# Shaping a minibinder against a DUF985 domain-containing protein

A phenylalanine on a helix of the target, a DUF985 domain-containing protein, offers its ring to a 63-residue helical minibinder. All structures and outcomes here are computed, and none has been tested by experiment.

Target sequence: MTGLDRLIDHYALQPHPEGGWFAETYRADTTVDTPNGPRAASTAILFLLASGNVSHLHRIASDEIWHFYEGGPLLIHELRDGDVHITRLSPDHPQHVVPAGTWFGARPAPGADYALVGCTVAPGFDFADFELAEKGPLLADAGWSRAAQDVIKTMCAS

Starting binder: MSESEILEEKANEGLKRAIRALMKEYKVPPELVEEIERILAGDPTSDEFFRILRMLQDWLRSQ

Predicted structure:
């Protein structure tokens, strides 16, 4: 059993459709109204990205807060204003908010074996709000920087 | 079988379970369930899993 297998078993993680492994640890009983219908007030997951795993570019209709727990640094890539902005999540910078509607993805920094993080979504996560980016449609927008184009080409699921 | 191959099979089986759970939760119509199950039976590639997710998203958005 690998160290990765031990973490997956210990936290009862399941594969996530965007990439990596996760478990939902909290879903609020209180609901709030949103333009897309009612949602839990908040949800939280544990999220594990091993070396070579990619949280592929996606967006949701809520803010998503990332919390660093253990492992190596994690690089969060956000597409904004025709460019890519990279946040290094680590013990020295343990928290970052990705605003609703932002195309973003993540991967462990080069040399990191894994990253274990928490993700809090408020209003809570619903698959109906989740969208994986497609490389072709995204690249069809004019005005992406070279760096942003490279992220689109390498971090989209399809 | 290597450790890498074991983990890949675990991920593949987990993704199939997740897709089936989504189809049940959102009460996906039988015709779409049948189409998706044919792909799942064929030992899907990563690209095929992502195609299934888009099929579900497209259907949800048409509701």
């Amino acid at each position: 059993m690998t160290g990765l297998d031990r973490l997956i078993d210990h936290y009862a993680l399941q594969p996530h459709p965007e990439g990596g492994w996760f478990a939902e640890t909290y879903r609020a009983d209180t609901t709030v109204d949103t333009p897309n219908g009612p949602r839990a007030a908040s949800t939280a997951i544990l999220f594990l990205l091993a070396s070579g795993n990619v949280s592929h570019l996606h967006r949701i209709a809520s803010d998503e807060i990332w919390h660093f727990y253990e492992g190596g640094p994690l690089l969060i890539h956000e597409l904004r204003d025709g460019d890519v902005h990279i946040t290094r999540l680590s013990p020295d910078h343990p928290q970052h908010v990705v605003p609703a509607g932002t195309w973003f993805g993540a991967r462990p920094a080069p040399g990191a074996d894994y990253a274990l993080v928490g993700c809090t979504v408020a209003p809570g996560f619903d698959f109906a709000d989740f969208e994986l980016a497609e490389k072709g449609p995204l690249l069809a927008d004019a005005g992406w920087s070279r760096a942003a184009q490279d992220v689109i080409k390498t971090m989209c699921a399809s | 079988m290597s450790e890498s191959e074991i983990l890949e099979e675990k991920a593949n089986e987990g993704l199939k379970r997740a897709i089936r759970a989504l189809m049940k939760e959102y009460k996906v119509p039988p015709e779409l369930v049948e189409e998706i199950e044919r792909i799942l039976a064929g030992d899907p590639t990563s690209d095929e899993f992502f195609r299934i997710l888009r099929m579900l998203q497209d259907w949800l958005r048409s509701q």

That phenylalanine is target F127. The binder's first helix also meets target P15 and W21, on strands, while its third reaches the loop around target L132. Every mutation is in the binder, and each trial is built on and compared with the best design so far, the incumbent.

## Trial 1: L22→M

L22→M is computed to be strongly unfavorable. The first-helix leucine rests against target F127, whereas the methionine variant cannot be placed reliably on the target. A flexible, unbranched chain may fit the ring less well.

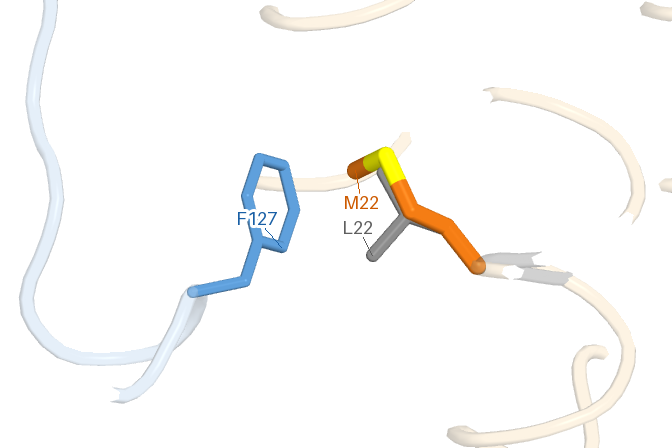
L22→M beside target F127, overlaid on the earlier pose, with the old side chain gray, the new one orange and the target blue. Here and below, any dashes link polar atoms that lie close in one sampled model; the text goes by what most predictions agree on, which may be fewer bonds.

## Trial 2: L15→V + L22→N

With L15→V + L22→N, predicted affinity is much lower, and the binding arrangement becomes uncertain. The leucines had covered target P15 and F127. Valine is shorter and asparagine polar, so either could weaken hydrophobic contact.

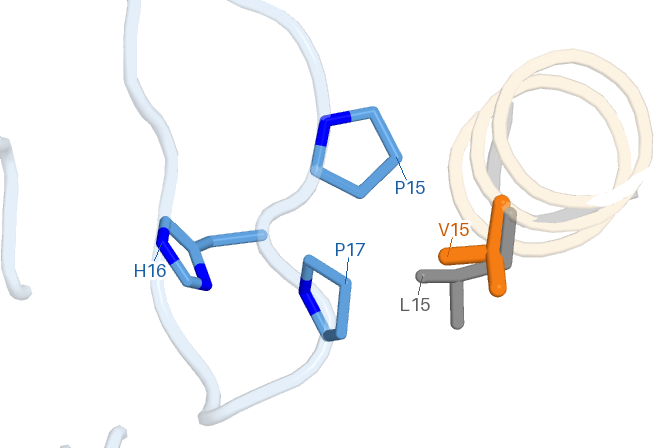
L15→V near target P15, H16 and P17, overlaid on the earlier pose.

## Trial 3: L22→I

L22→I leaves predicted binding essentially unchanged. Isoleucine keeps the contact with target F127, suggesting that a branched hydrocarbon suits this position. Binder R54 loses its hydrogen bond to target S158 at no evident cost. The starting design remains the incumbent.

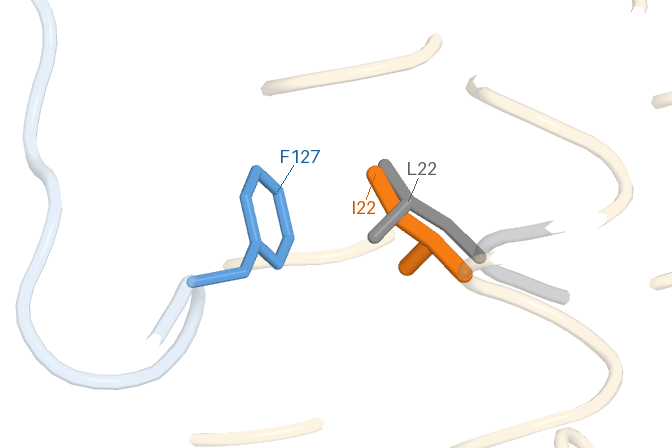
L22→I beside target F127.

## Trial 4: K10→R + L15→M + R61→K

The modelled interface improves with K10→R + L15→M + R61→K. On the first helix, R10 keeps the salt bridge to target D9, adds one to D5, and trades contact with W21 for I8. M15 extends beyond target P15 to P17. On the third helix, K61 replaces a hydrogen bond to the backbone of target F130 with a salt bridge to E131.

Better charge pairing and wider proline coverage are both plausible causes. All three mutations enter the incumbent.

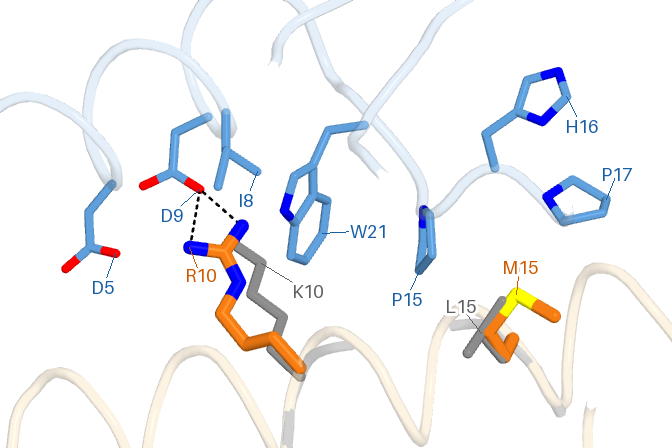
K10→R and L15→M with target D5, I8, D9, P15, P17 and W21.

## Trial 5: A11→I + F50→Y

A11→I + F50→Y is predicted to be tolerated, without gain. I11 adds target P15 to alanine's contact with W21. On the third helix, Y50 meets target L132 and A157 as phenylalanine did. Neither is kept.

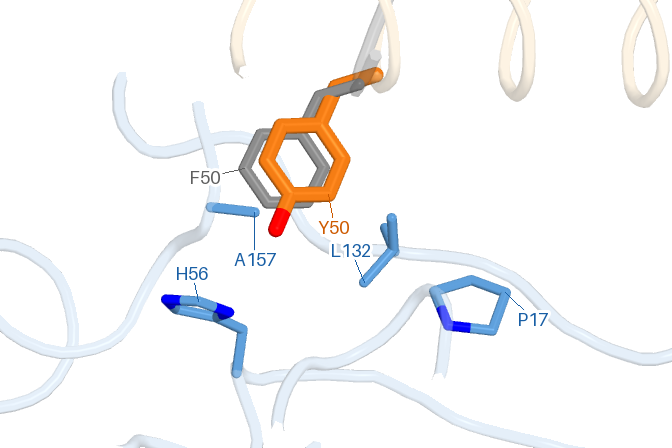
F50→Y among target P17, H56, L132 and A157.

## Trial 6: L7→I + D47→E

Predicted affinity holds steady after L7→I + D47→E. Near the start of the first helix, I7 reaches target D5 and W21 as well as L4. Third-helix D47 only grazes target A157, and glutamate finds no lasting partner. The incumbent stands.

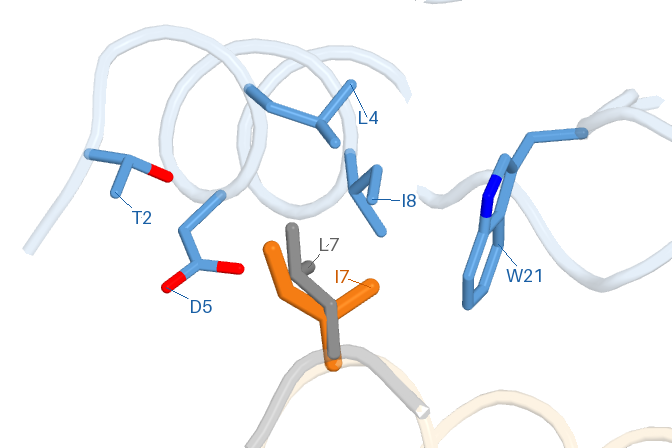
L7→I near target L4, D5 and W21.

## Trial 7: D58→K

D58→K is computed to be neutral and is not adopted. Neither side chain engages the target consistently from this third-helix position, which probably explains why reversing the charge matters so little.

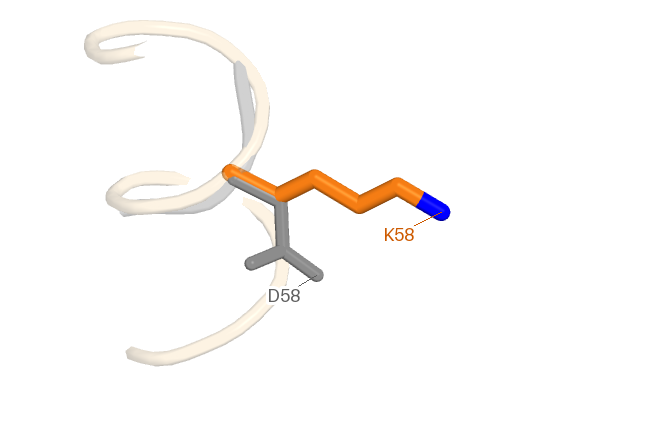
D58→K, with no target residue close enough to draw.

## Trial 8: L7→E + R17→Q + Y26→W

L7→E + R17→Q + Y26→W is predicted to be severely damaging, and no dependable complex emerges. In the incumbent's first helix, L7 touches target L4, R17 hydrogen-bonds to Q14, and Y26 lies against F127 while hydrogen-bonding to D126. Placing a charge beside leucine or removing the tyrosine hydroxyl could be costly, but the three effects cannot be separated.

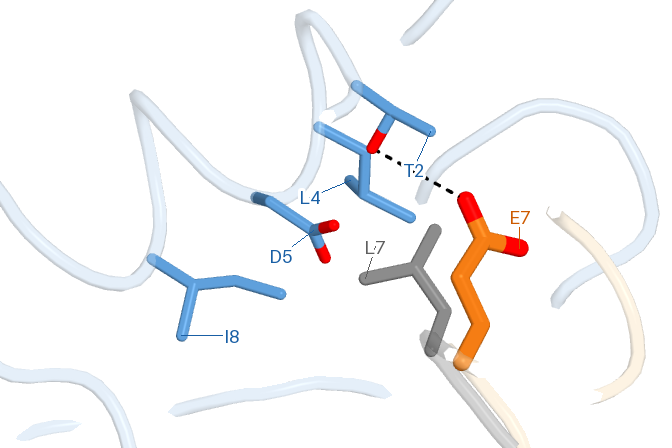
L7→E near target T2, L4, D5 and I8.

## Trial 9: L53→I + R54→L

Predicted affinity is higher with L53→I + R54→L, both on the third helix. I53 retains target P17 and F127 and also reaches L132. L54 gives up arginine's salt bridge to target E134 and hydrogen bond to the L132 backbone, lying against both residues instead. Binder Q57 shifts its hydrogen bond from the backbone of target F130 to that of L132, and binder L60 leaves target A128.

Hydrophobic contact around target L132 may outweigh the lost polar interactions. Both mutations are carried forward.

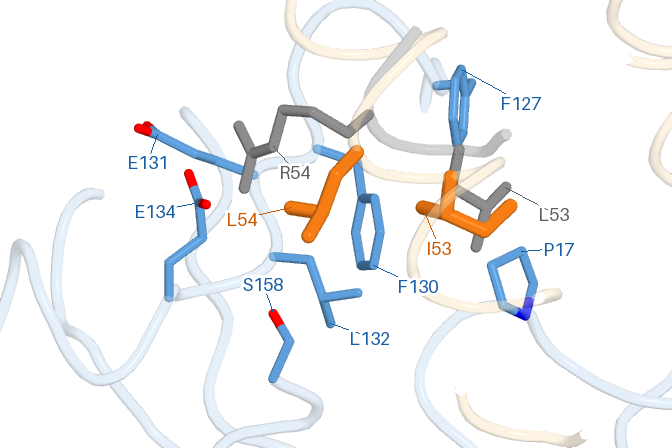
L53→I and R54→L with target P17, F127, L132 and E134.

## Trial 10: E25→K

E25→K makes little difference to predicted binding. The first-helix glutamate has no regular partner, while lysine forms a salt bridge with target D126. Binder F50 and L54 lose contact with target L132, perhaps offsetting any benefit. E25 stays.

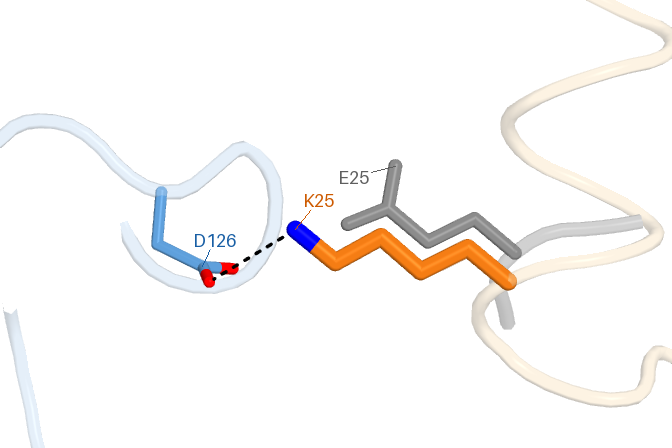
E25→K beside target D126.

## Trial 11: A18→Y

A18→Y is predicted to be advantageous. Alanine makes no sustained contact from the middle of the first helix, but tyrosine reaches target P17 and F22. Proline and phenylalanine are good partners for an aromatic ring, and filling this space apparently outweighs the loss of the hydrogen bond from binder R17 to target Q14. Y18 joins the incumbent.

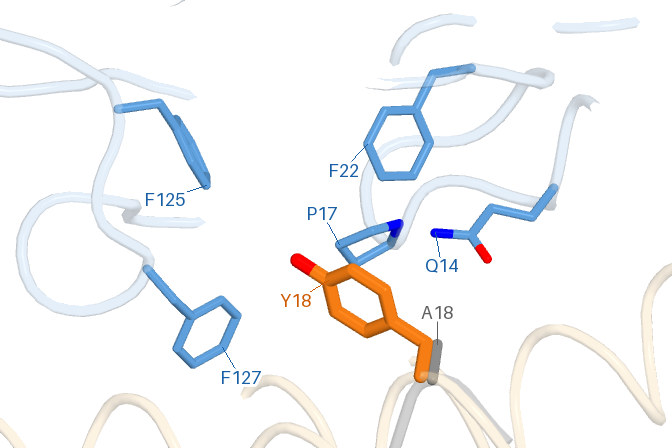
A18→Y among target Q14, P17, F22, F125 and F127.

## Trial 12: G14→L + L22→M + I53→M

The modelled interface deteriorates sharply with G14→L + L22→M + I53→M. First-helix L14 presses against target P15, which glycine only brushes, and both methionines keep their predecessors' partners. However, binder L7, R10 and M15 lose target L4, I8 and P17, respectively. Bulk at position 14 may displace the helix, although L22→M is also suspect, given trial 1.

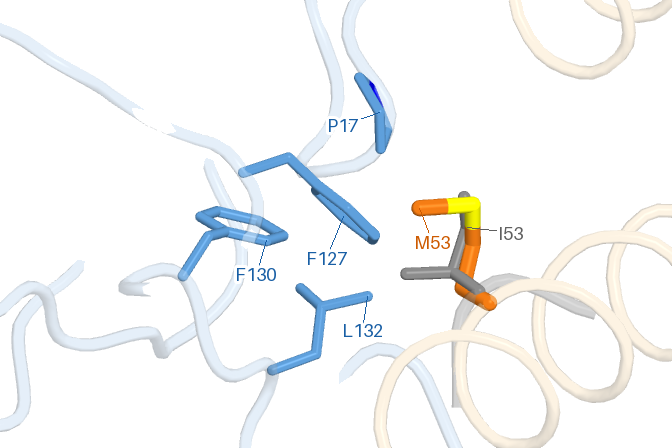
I53→M among target P17, F127, F130 and L132.

## Trial 13: L7→M

For L7→M, predicted binding is about the same. Methionine exchanges target L4 for D5, I8 and W21, so this position seems to accept several hydrophobic shapes. The incumbent keeps leucine.

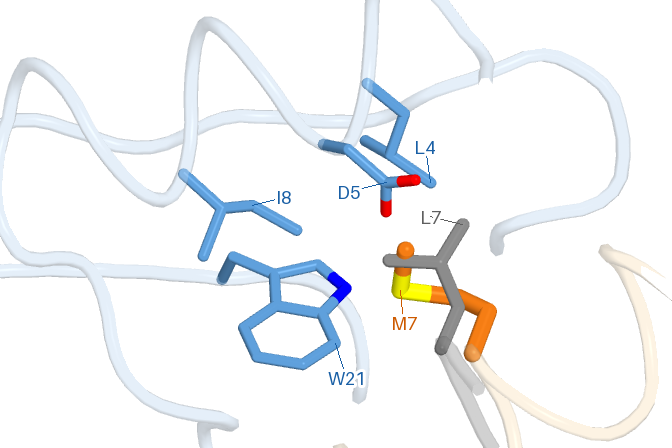
L7→M near target L4, D5, I8 and W21.

## Trial 14: G14→V + F50→L + L54→H

G14→V + F50→L + L54→H greatly reduces predicted binding. V14 meets target Q14 and P15, while binder L7 and R10 again lose target L4 and I8. L50 retains target A157 but loses H56 and L132, and binder I53 also leaves L132.

H54 keeps target E134, adds L132 and hydrogen-bonds to S158, and binder Q57 gains target F127 and the F130 backbone. These gains evidently fall short, perhaps because of crowding at position 14 or the missing ring at 50.

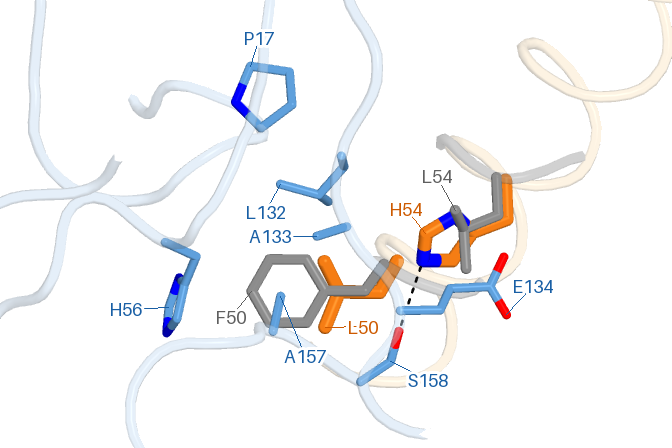
L54→H and F50→L with target H56, L132, E134, A157 and S158.

## Trial 15: Q57→S

Q57→S has no appreciable effect on predicted affinity. Glutamine touches target E131 and hydrogen-bonds to the L132 backbone. Serine bonds to the backbone of target F130 instead, and binder I53 gains contact with that residue. Either polar side chain seems adequate, and Q57 stays.

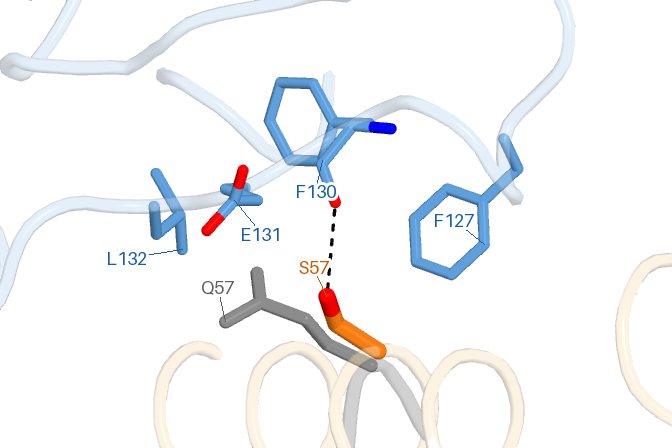
Q57→S near target F127, F130, E131 and L132.

## Trial 16: L22→V

The modelled interface is comparable after L22→V. Valine still touches target F127, and binder Y18 now reaches that ring too, possibly compensating for the smaller side chain. The result fits a preference for branched hydrocarbons here, and L22 is retained.

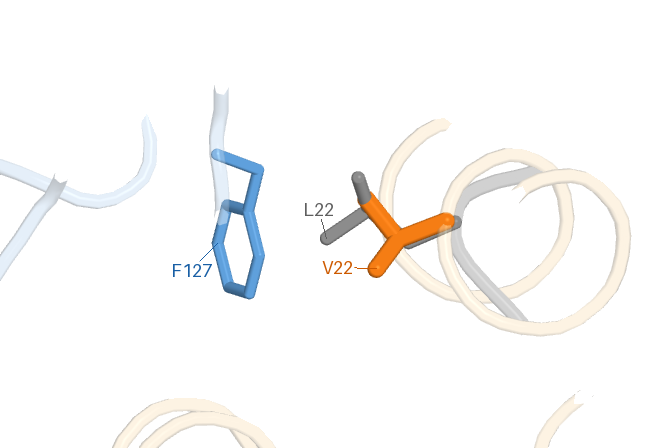
L22→V beside target F127.

## Trial 17: A11→I + E25→K + D58→K

Together, A11→I + E25→K + D58→K are computed to be neutral. As before, I11 adds target P15 to W21, K25 pairs with target D126, and K58 remains unengaged. Binder L7 loses target L4. The added contacts bring no net gain, and the incumbent is unchanged.

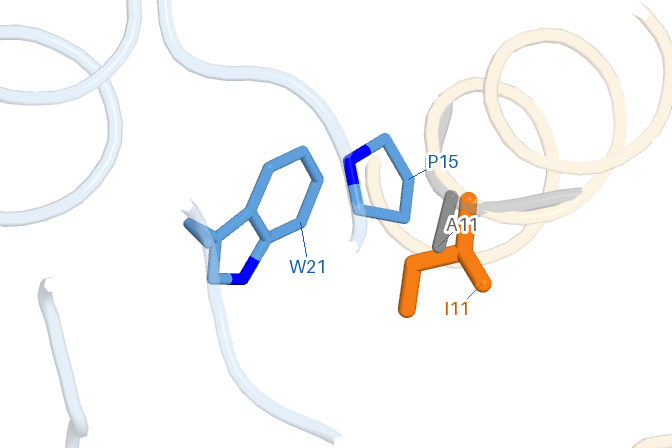
A11→I beside target P15 and W21.

## Trial 18: A11→F + Q57→V + K61→R

Predicted affinity is lower with A11→F + Q57→V + K61→R. F11 contacts target P15 as well as W21, and R61 preserves the salt bridge to E131. V57 touches target F127 and F130, but its side chain cannot hydrogen-bond to the loop. Binder M15 also loses target P17. The missing bond or the bulk at position 11 may be responsible.

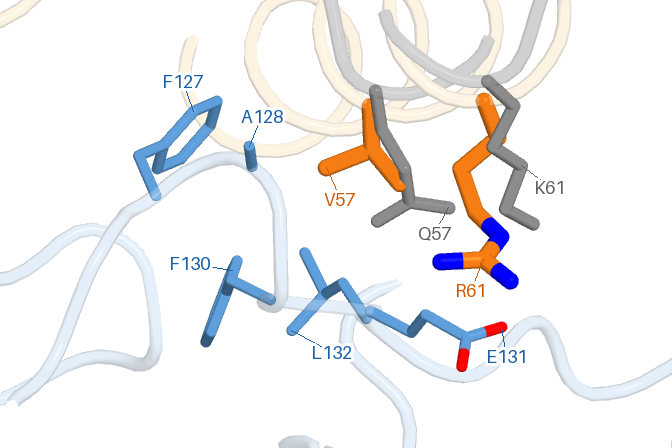
Q57→V and K61→R with target F127, A128, F130, E131 and L132.

## The resulting design

The best design is the incumbent from trial 11, carrying K10→R + L15→M + A18→Y + L53→I + R54→L + R61→K. Its interface is confidently modelled, and its predicted binding is greatly improved over the start.

Final binder: MSESEILEERANEGMKRYIRALMKEYKVPPELVEEIERILAGDPTSDEFFRIILMLQDWLKSQ

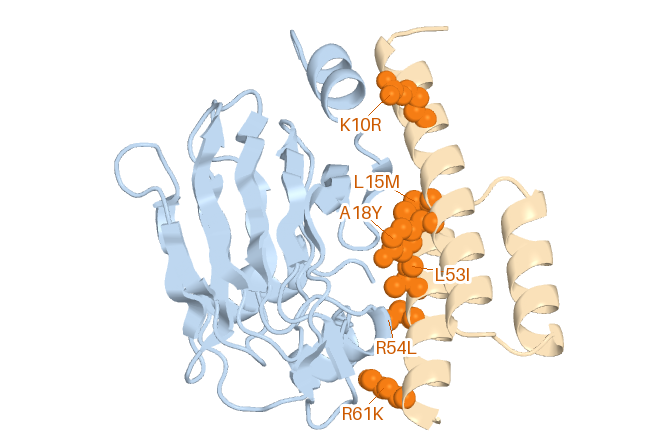
The final complex, with the target pale blue, the binder pale orange and the mutated side chains as orange spheres.

## What the target wants

The predictions favor a hydrophobic enclosure for target F127, supplied by binder L22, Y26, I53, L56 and L60, with Y26 also hydrogen-bonding to target D126. Position 22 does best with leucine, isoleucine or valine. They also favor an aromatic ring at binder position 18 against target P17 and F22, the only gain traced to a single mutation.

Less certainly, the predictions support binder M15 over the target prolines, a ring at binder position 50 near target L132, and leucine at 54 beside target E134. Positive side chains at binder positions 10 and 61 complement target D9 and E131, while a hydrogen-bonding residue at 57 suits the loop backbone.

The clearest mutation to avoid is methionine at binder position 22. Asparagine there, bulk at 14, glutamate at 7, tryptophan at 26 and valine at 57 also warrant caution, though each appears only alongside other mutations. Extra contacts from binder positions 7, 11 and 25 bring no predicted gain in these trials.